Student: The target is an HPt domain-containing protein from Cyanobacteriota.

Target sequence: MQSEHLQQIIEYYIEDTKDYLNRSEKDLLDLESLLKDREKMNGLGCHLKSIKGGAAMLGLGSIQSIAQCLEDVFRAIELCGSPIQADQKLKDLLMQVFYALKDLVGHLSESSGLTDEKAAQVMSEIEPVKESLIAHLNWLVKDSCPICRSEIAIASDSPEEIPSLDDLQSLIDELSLDSSST

Starting minibinder: QKIINFNFTRDEYVEFLKFLVRSVKKNPSASSEVLDFAKELEDEASDDEDLKELVEEFEKAIKEIKKK

Predicted starting complex, target first:
Amino acid sequence: MQSEHLQQIIEYYIEDTKDYLNRSEKDLLDLESLLKDREKMNGLGCHLKSIKGGAAMLGLGSIQSIAQCLEDVFRAIELCGSPIQADQKLKDLLMQVFYALKDLVGHLSESSGLTDEKAAQVMSEIEPVKESLIAHLNWLVKDSCPICRSEIAIASDSPEEIPSLDDLQSLIDELSLDSSST
Amino acid sequence: QKIINFNFTRDEYVEFLKFLVRSVKKNPSASSEVLDFAKELEDEASDDEDLKELVEEFEKAIKEIKKK
Repeated sequence: MQSEHLQQIIEYYIEDTKDYLNRSEKDLLDLESLLKDREKMNGLGCHLKSIKGGAAMLGLGSIQSIAQCLEDVFRAIELCGSPIQADQKLKDLLMQVFYALKDLVGHLSESSGLTDEKAAQVMSEIEPVKESLIAHLNWLVKDSCPICRSEIAIASDSPEEIPSLDDLQSLIDELSLDSSST
Repeated sequence: QKIINFNFTRDEYVEFLKFLVRSVKKNPSASSEVLDFAKELEDEASDDEDLKELVEEFEKAIKEIKKK
């Protein structure tokens, strides 16, 4: 495997991910509006899923882990049967985790790249924030959907909704059409 | 040895392929690099017939974009 191909793919990933992070940041800064807007929630979820998938395939474990945490948080919010209130503490904790993700992606652009040492430093600093975020979210939703870090996994106990056919069709449509948008 | 982590879910794999498509759409000159990388990815995923089939459809579609 030639390292120059991987390096170029990582460059495309950085560009793609920074675009998604900028869009997600705008939505997160108005958290009340975000949580009430189904289209924006879907968009944010798709952005996080995309960031996570690329990170997983490229071996970027720290980025994958934080993107997974954010995806789990928003999945839990969506699965909760009651609307939650976007209080300031939720917003502050979410933004701290989100900015840690932006920081890790920013380091990918540096000449030294994202070193294991830098990744470990960021992950160590963000771990108590992730725990606080999960605890606070659990407090917000405890009557409807109790959530804690030890009990938050991928929501595998729901009926097997397998969106893979829609995802595959979306990929096929995106790939196969000679559409005018280039 | 291996550069790419292969402890991934099917959903992660699909999202990575979507990312590669977006990259080629934004920069069509990247299609050759993406196809070369996809070939390496297919070799690494050879034990999973569903993933292999998905990569093959992906490669066909990227080649169609390249023709444009």

Tutor: Every structure and outcome here comes from computer prediction, not from experiment.

Student: Is predicted binding worse or better with A30R?

Tutor: Far better, so it is carried forward. Ala30, in the binder's second helix, rests against the target's Tyr12. Arginine keeps that contact and adds salt bridges to the target's Glu15 and Asp16. Its long, positive side chain probably suits this acidic patch.

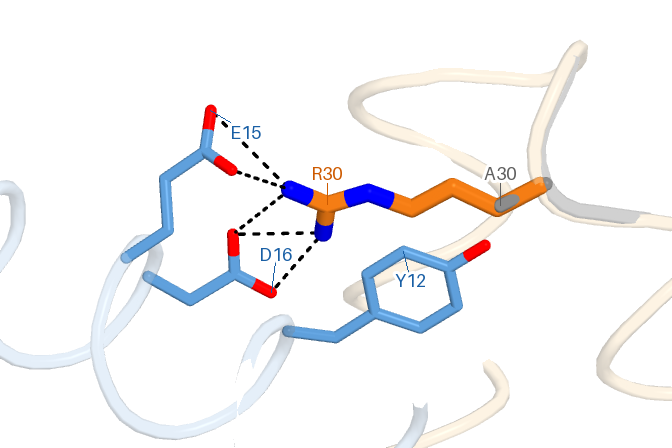
A30R beside the target's Tyr12, Glu15 and Asp16, with the old side chain gray, the new one orange and target residues blue. These views use one predicted model apiece and draw its polar contacts as dashes; the discussion ignores those that don't recur across predictions.

Student: How would you characterise the impact of R10P, E15K and F19Y on the bound state?

Tutor: It is predicted to be greatly destabilised, so they are dropped. All lie in the binder's first helix. Tyr19 gains hydrogen bonds to the target's Asp16 and Tyr13 backbone, but loses phenylalanine's contact with Ser50. Pro10 only grazes the target, and Lys15 makes no lasting contact. Charge reversal near the target's Lys49 could hurt, but no mutation is isolated.

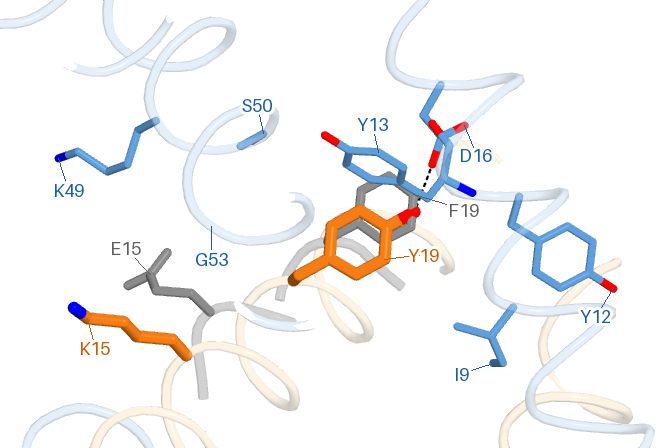
F19Y and E15K near the target's Tyr13, Asp16, Lys49 and Ser50.

Student: Give me a call on E33D, E40D and L54M: keep, cut or indifferent?

Tutor: Indifferent; predicted binding is about flat, and the A30R design stays. The shorter Asp33 hydrogen-bonds to the target's Tyr12 instead of His5, Asp40 retains the bond to its Ser3, and Met54 adds its Pro163 while holding Leu168. These conservative swaps seem to trade similar contacts.

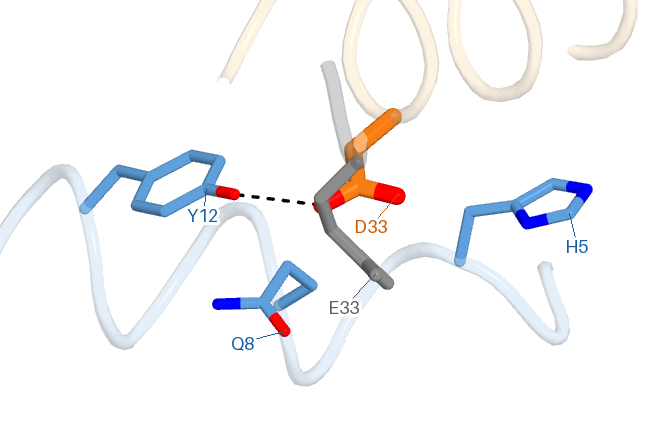
E33D among the target's His5, Gln8 and Tyr12.

Student: How does the mutant with L20K, E33R and L41I fare against the best design so far?

Tutor: Far worse in the prediction, and it is discarded. No reliable bound arrangement emerges, so only the old contacts are known: the binder's Leu20 meets the target's Ile9, Glu33 hydrogen-bonds to its His5, and Leu41 meets its Met1. A charge beside hydrophobic Ile9 is one plausible problem, the reversal at 33 another.

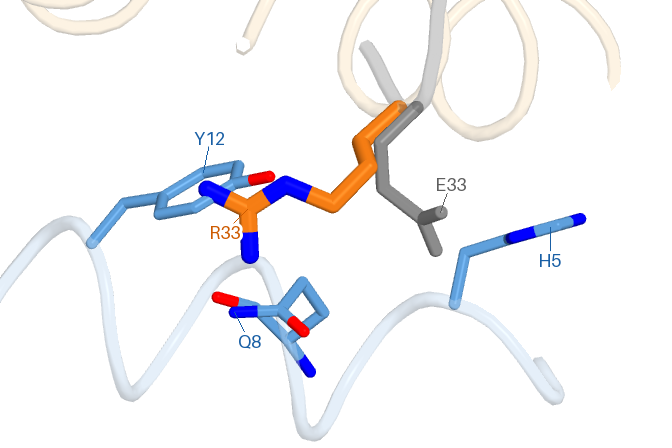
E33R laid onto the earlier design's pose, near the target's His5, Gln8 and Tyr12.

Student: Is binding expected to be worse or better with F16L?

Tutor: Worse, so phenylalanine stays. Phe16, in the binder's first helix, lies against the target's Gly54 and Met57. Leucine reaches only Met57, and the binder shifts. Glycine leaves room for a broad ring, which leucine probably cannot fill despite being hydrophobic.

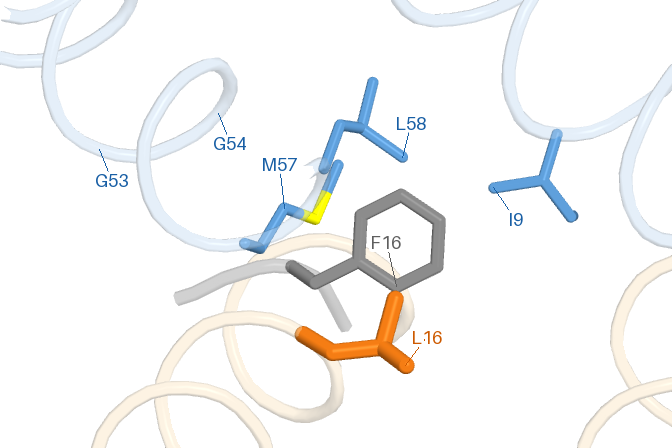
F16L near the target's Gly54, Met57 and Leu58.

Student: What do F6W, F37L and E40K do to the bound state?

Tutor: They strongly destabilise it in the model, and are dropped. Trp6 keeps the binder's contact with the target's Met1. Phe37 spans the target's Met1, His5 and Ile9, whereas Leu37 retains just Ile9, and Lys40 loses glutamate's hydrogen bond to Ser3. The binder shifts, perhaps because its second helix has less hold on the target's N-terminal end.

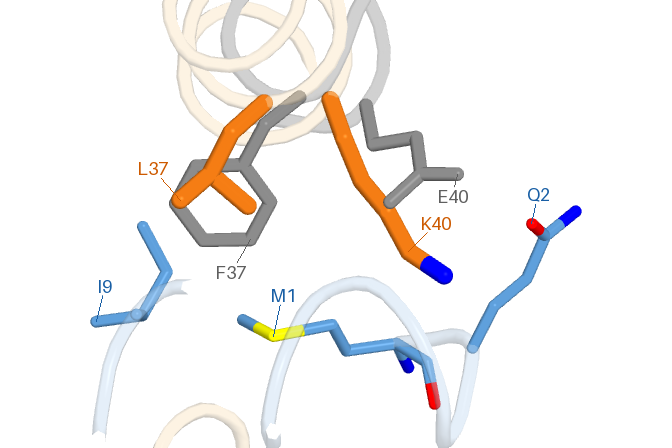
E40K and F37L near the target's Met1, Gln2 and Ile9.

Student: Keep, cut or indifferent on R30Y, F37L and L41V?

Tutor: Cut; predicted binding worsens greatly, and the model cannot place the binder with confidence. Tyrosine cannot supply Arg30's salt bridges, while the other mutations shrink side chains that touch the target's Met1. Either loss could matter.

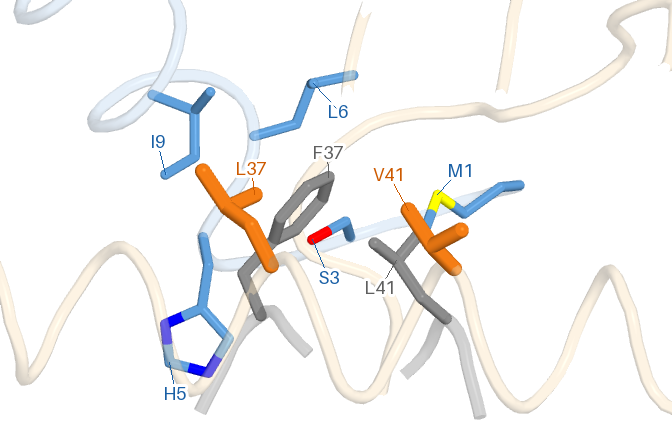
F37L and L41V laid onto the earlier design's pose, near the target's Met1, His5 and Ile9.

Student: How does the F6L, D36N and L54I mutant compare with the best design so far?

Tutor: It is predicted to fare worse, and is set aside. Asn36 still meets the target's His5, but Leu6 only brushes its Met1, and Ile54, in the binder's third helix, only skims its Leu168 and Leu171. Looser hydrophobic contact at both sites may be the cost.

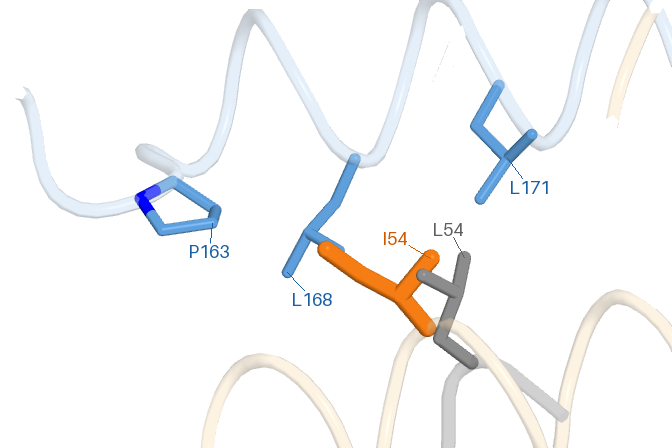
L54I near the target's Pro163, Leu168 and Leu171.

Student: Is modelled binding worse or better with R30Q, D36E and E44Q?

Tutor: Far worse, with no dependable placement, so they are dropped. The binder's Asp36 and Glu44 normally touch the target's His5 and Met1, respectively. Neutral glutamine at 30 again removes the salt bridges, which fits a role for arginine, though the accompanying mutations may contribute.

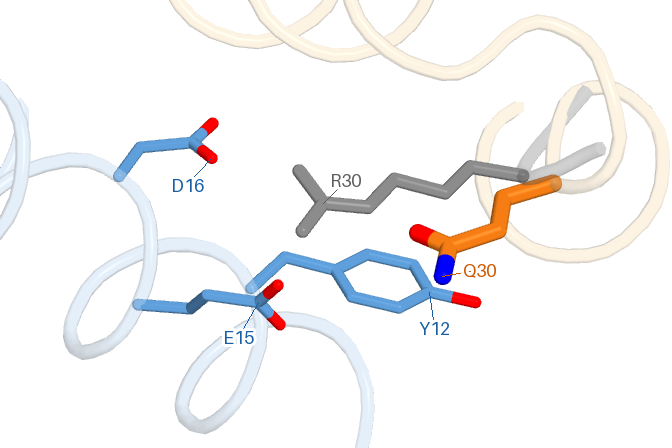
R30Q laid onto the earlier design's pose, beside the target's Tyr12, Glu15 and Asp16.

Student: How would you describe the effect of E12F, K18F and F37M on the bound state?

Tutor: Its predicted stability is about unaltered, so A30R alone still leads. Phe12 touches the target's Ala56, as glutamate does. Phe18 gives up lysine's hydrogen bond to the target's Ser170 but reaches Cys46, Lys49 and Leu168. Met37 trades the target's Met1 for Leu6, keeping His5 and Ile9. The binder shifts, and gains may offset losses.

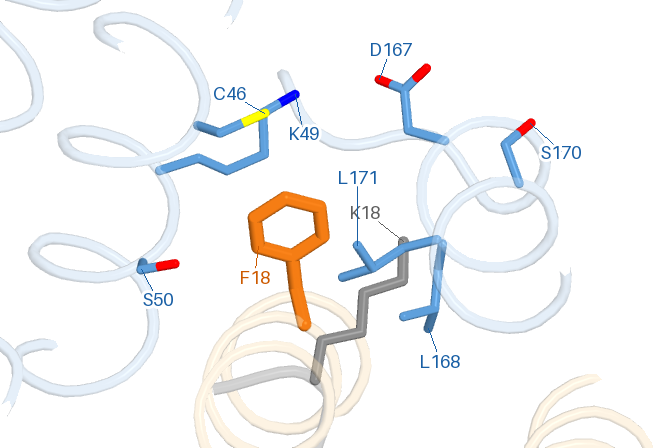
K18F among the target's Cys46, Lys49, Leu168, Ser170 and Leu171.

Student: What is your call on I3H, F19M and S23Q?

Tutor: Keep all three; predicted binding improves greatly. The binder's Met19 holds the target's Tyr13 and Asp16 while exchanging Ser50 for Tyr12. Gln23 preserves serine's hydrogen bond to Asp16 and also settles against Tyr12. His3 makes only glancing contacts. Flexible side chains may fit better around Tyr12, but the credit cannot be divided. Salt bridges rearrange too, with the target's Asp16 now pairing with the binder's Arg22 instead of Lys26 and Arg30.

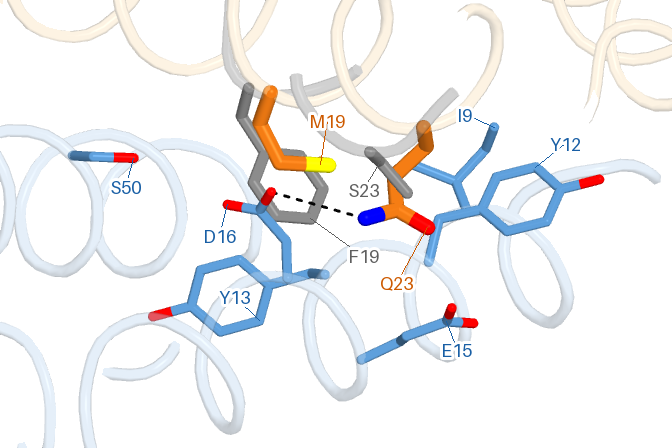
F19M and S23Q near the target's Tyr12, Tyr13 and Asp16.

Student: How does a mutant with Q1Y, M19H and F58H fare against that design?

Tutor: Far worse by prediction, so it is discarded. The binder's His19 hydrogen-bonds to the target's Asp16 and Ser50 backbone, but leaves Tyr12, and the binder moves. Neither Tyr1 nor His58 holds on to the target. As with tyrosine at 19, extra hydrogen bonds do not guarantee a better design.

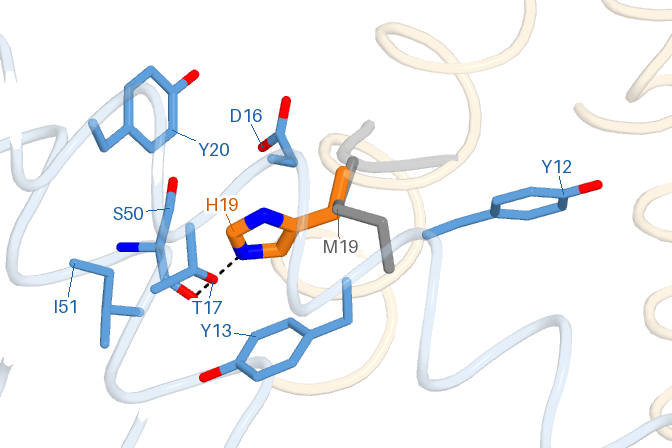
M19H among the target's Tyr12, Tyr13, Asp16, Tyr20 and Ser50.

Student: Is predicted binding worse or better with F16Q?

Tutor: Far worse, so Phe16 stays. Here the binder's ring touches the target's Ile9, Met57 and Leu58, while glutamine keeps only Met57. Together with the leucine result, this suggests the hydrophobic patch needs a large nonpolar surface.

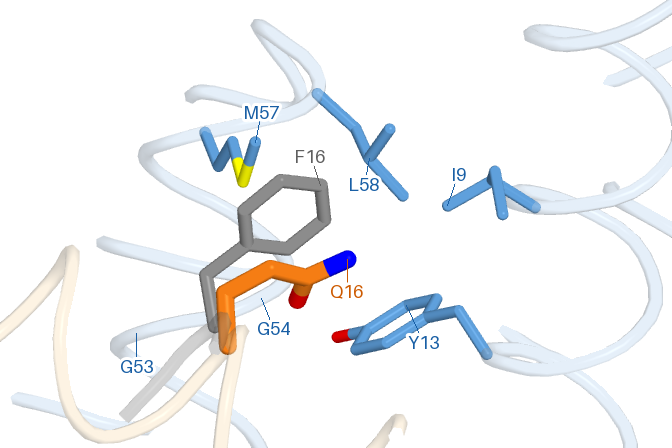
F16Q near the target's Ile9, Met57 and Leu58.

Student: What is the impact of K2P, F8I and K18R on the bound state?

Tutor: It is predicted to be stabilised, and all three are carried forward. In the binder's opening loop, Pro2 nestles against the target's Ile10 and Leu60, where lysine only brushes Leu6 and Gln7. Ile8 adds the target's Ala56 to Met57. Arg18 keeps the target's Leu171 and swaps Glu174 for a hydrogen bond to Ser170. The binder's His3 also gains backbone hydrogen bonds to the target's Leu58 and Gly59. Proline may steady the loop, though it is not tested alone.

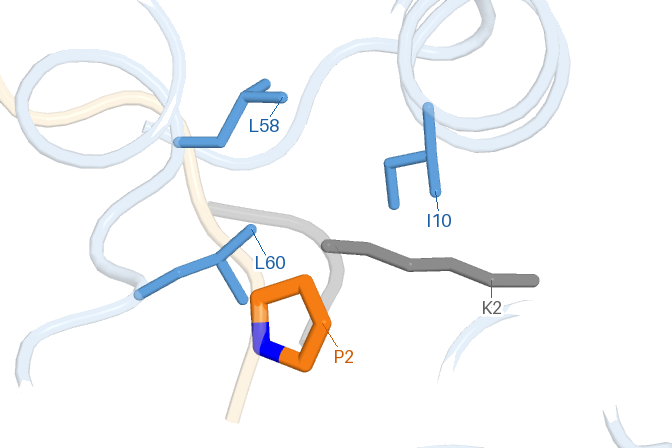
K2P beside the target's Ile10, Leu58 and Leu60.

Student: Keep, cut or indifferent on M19T, K26M and A61I?

Tutor: Cut; computed binding worsens greatly. The binder's short Thr19 touches the target's Ser50 instead of Tyr12, Tyr13 and Asp16, and Met26 loses lysine's salt bridge to Glu15. Ile61 reaches the target's Ile172, but the binder shifts and its opening loop loses backbone hydrogen bonds. Those losses probably outweigh the gains.

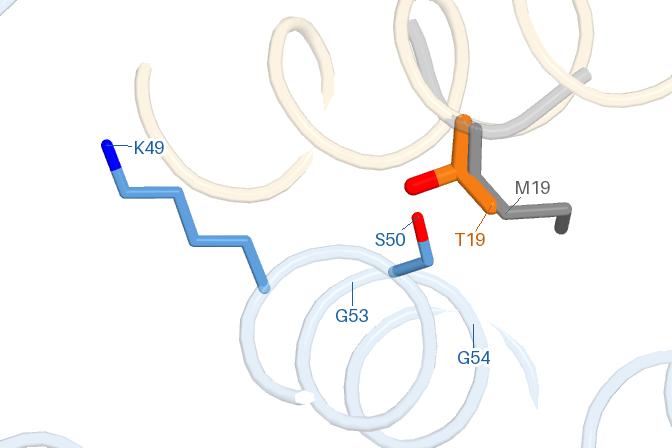
M19T near the target's Lys49, Ser50, Gly53 and Gly54.

Student: Which design is best overall?

Tutor: The one carrying K2P, I3H, F8I, K18R, F19M, S23Q and A30R, predicted to bind far better than the start.

Final sequence: QPHINFNITRDEYVEFLRMLVRQVKKNPSRSSEVLDFAKELEDEASDDEDLKELVEEFEKAIKEIKKK

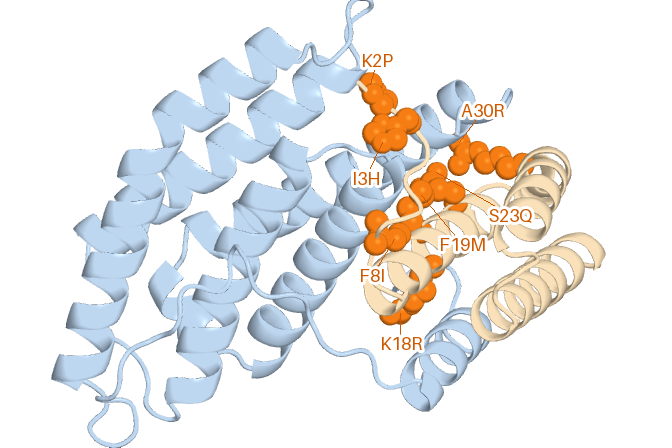
The final complex, with the target pale blue, the binder pale orange and side chains that differ from the start as orange spheres.

Student: What does this target want from a binder?

Tutor: The predictions favor a large hydrophobic ring at binder position 16, against the target's Ile9, Gly54, Met57 and Leu58, and arginine at 30, by its Tyr12 and Glu15. Single mutations support both.

From combined mutations, they favor flexible Met19 and Gln23 around the target's Tyr12 and Asp16, with positive Arg22 and Lys26 facing the acidic patch. They also favor Pro2 and Ile8 on hydrophobic surfaces, a loop that pairs with the target's backbone, and Arg18 by its Ser170. Near the target's N-terminus, phenylalanine or methionine appears acceptable at binder position 37, as do acidic side chains at 33 and 40.

They disfavor leucine or glutamine at binder position 16. Less certainly, since other mutations come along, they argue against removing the charge at 30, tyrosine, histidine or threonine at 19, leucine at 37, and positive charges at 15, 20, 33 or 40.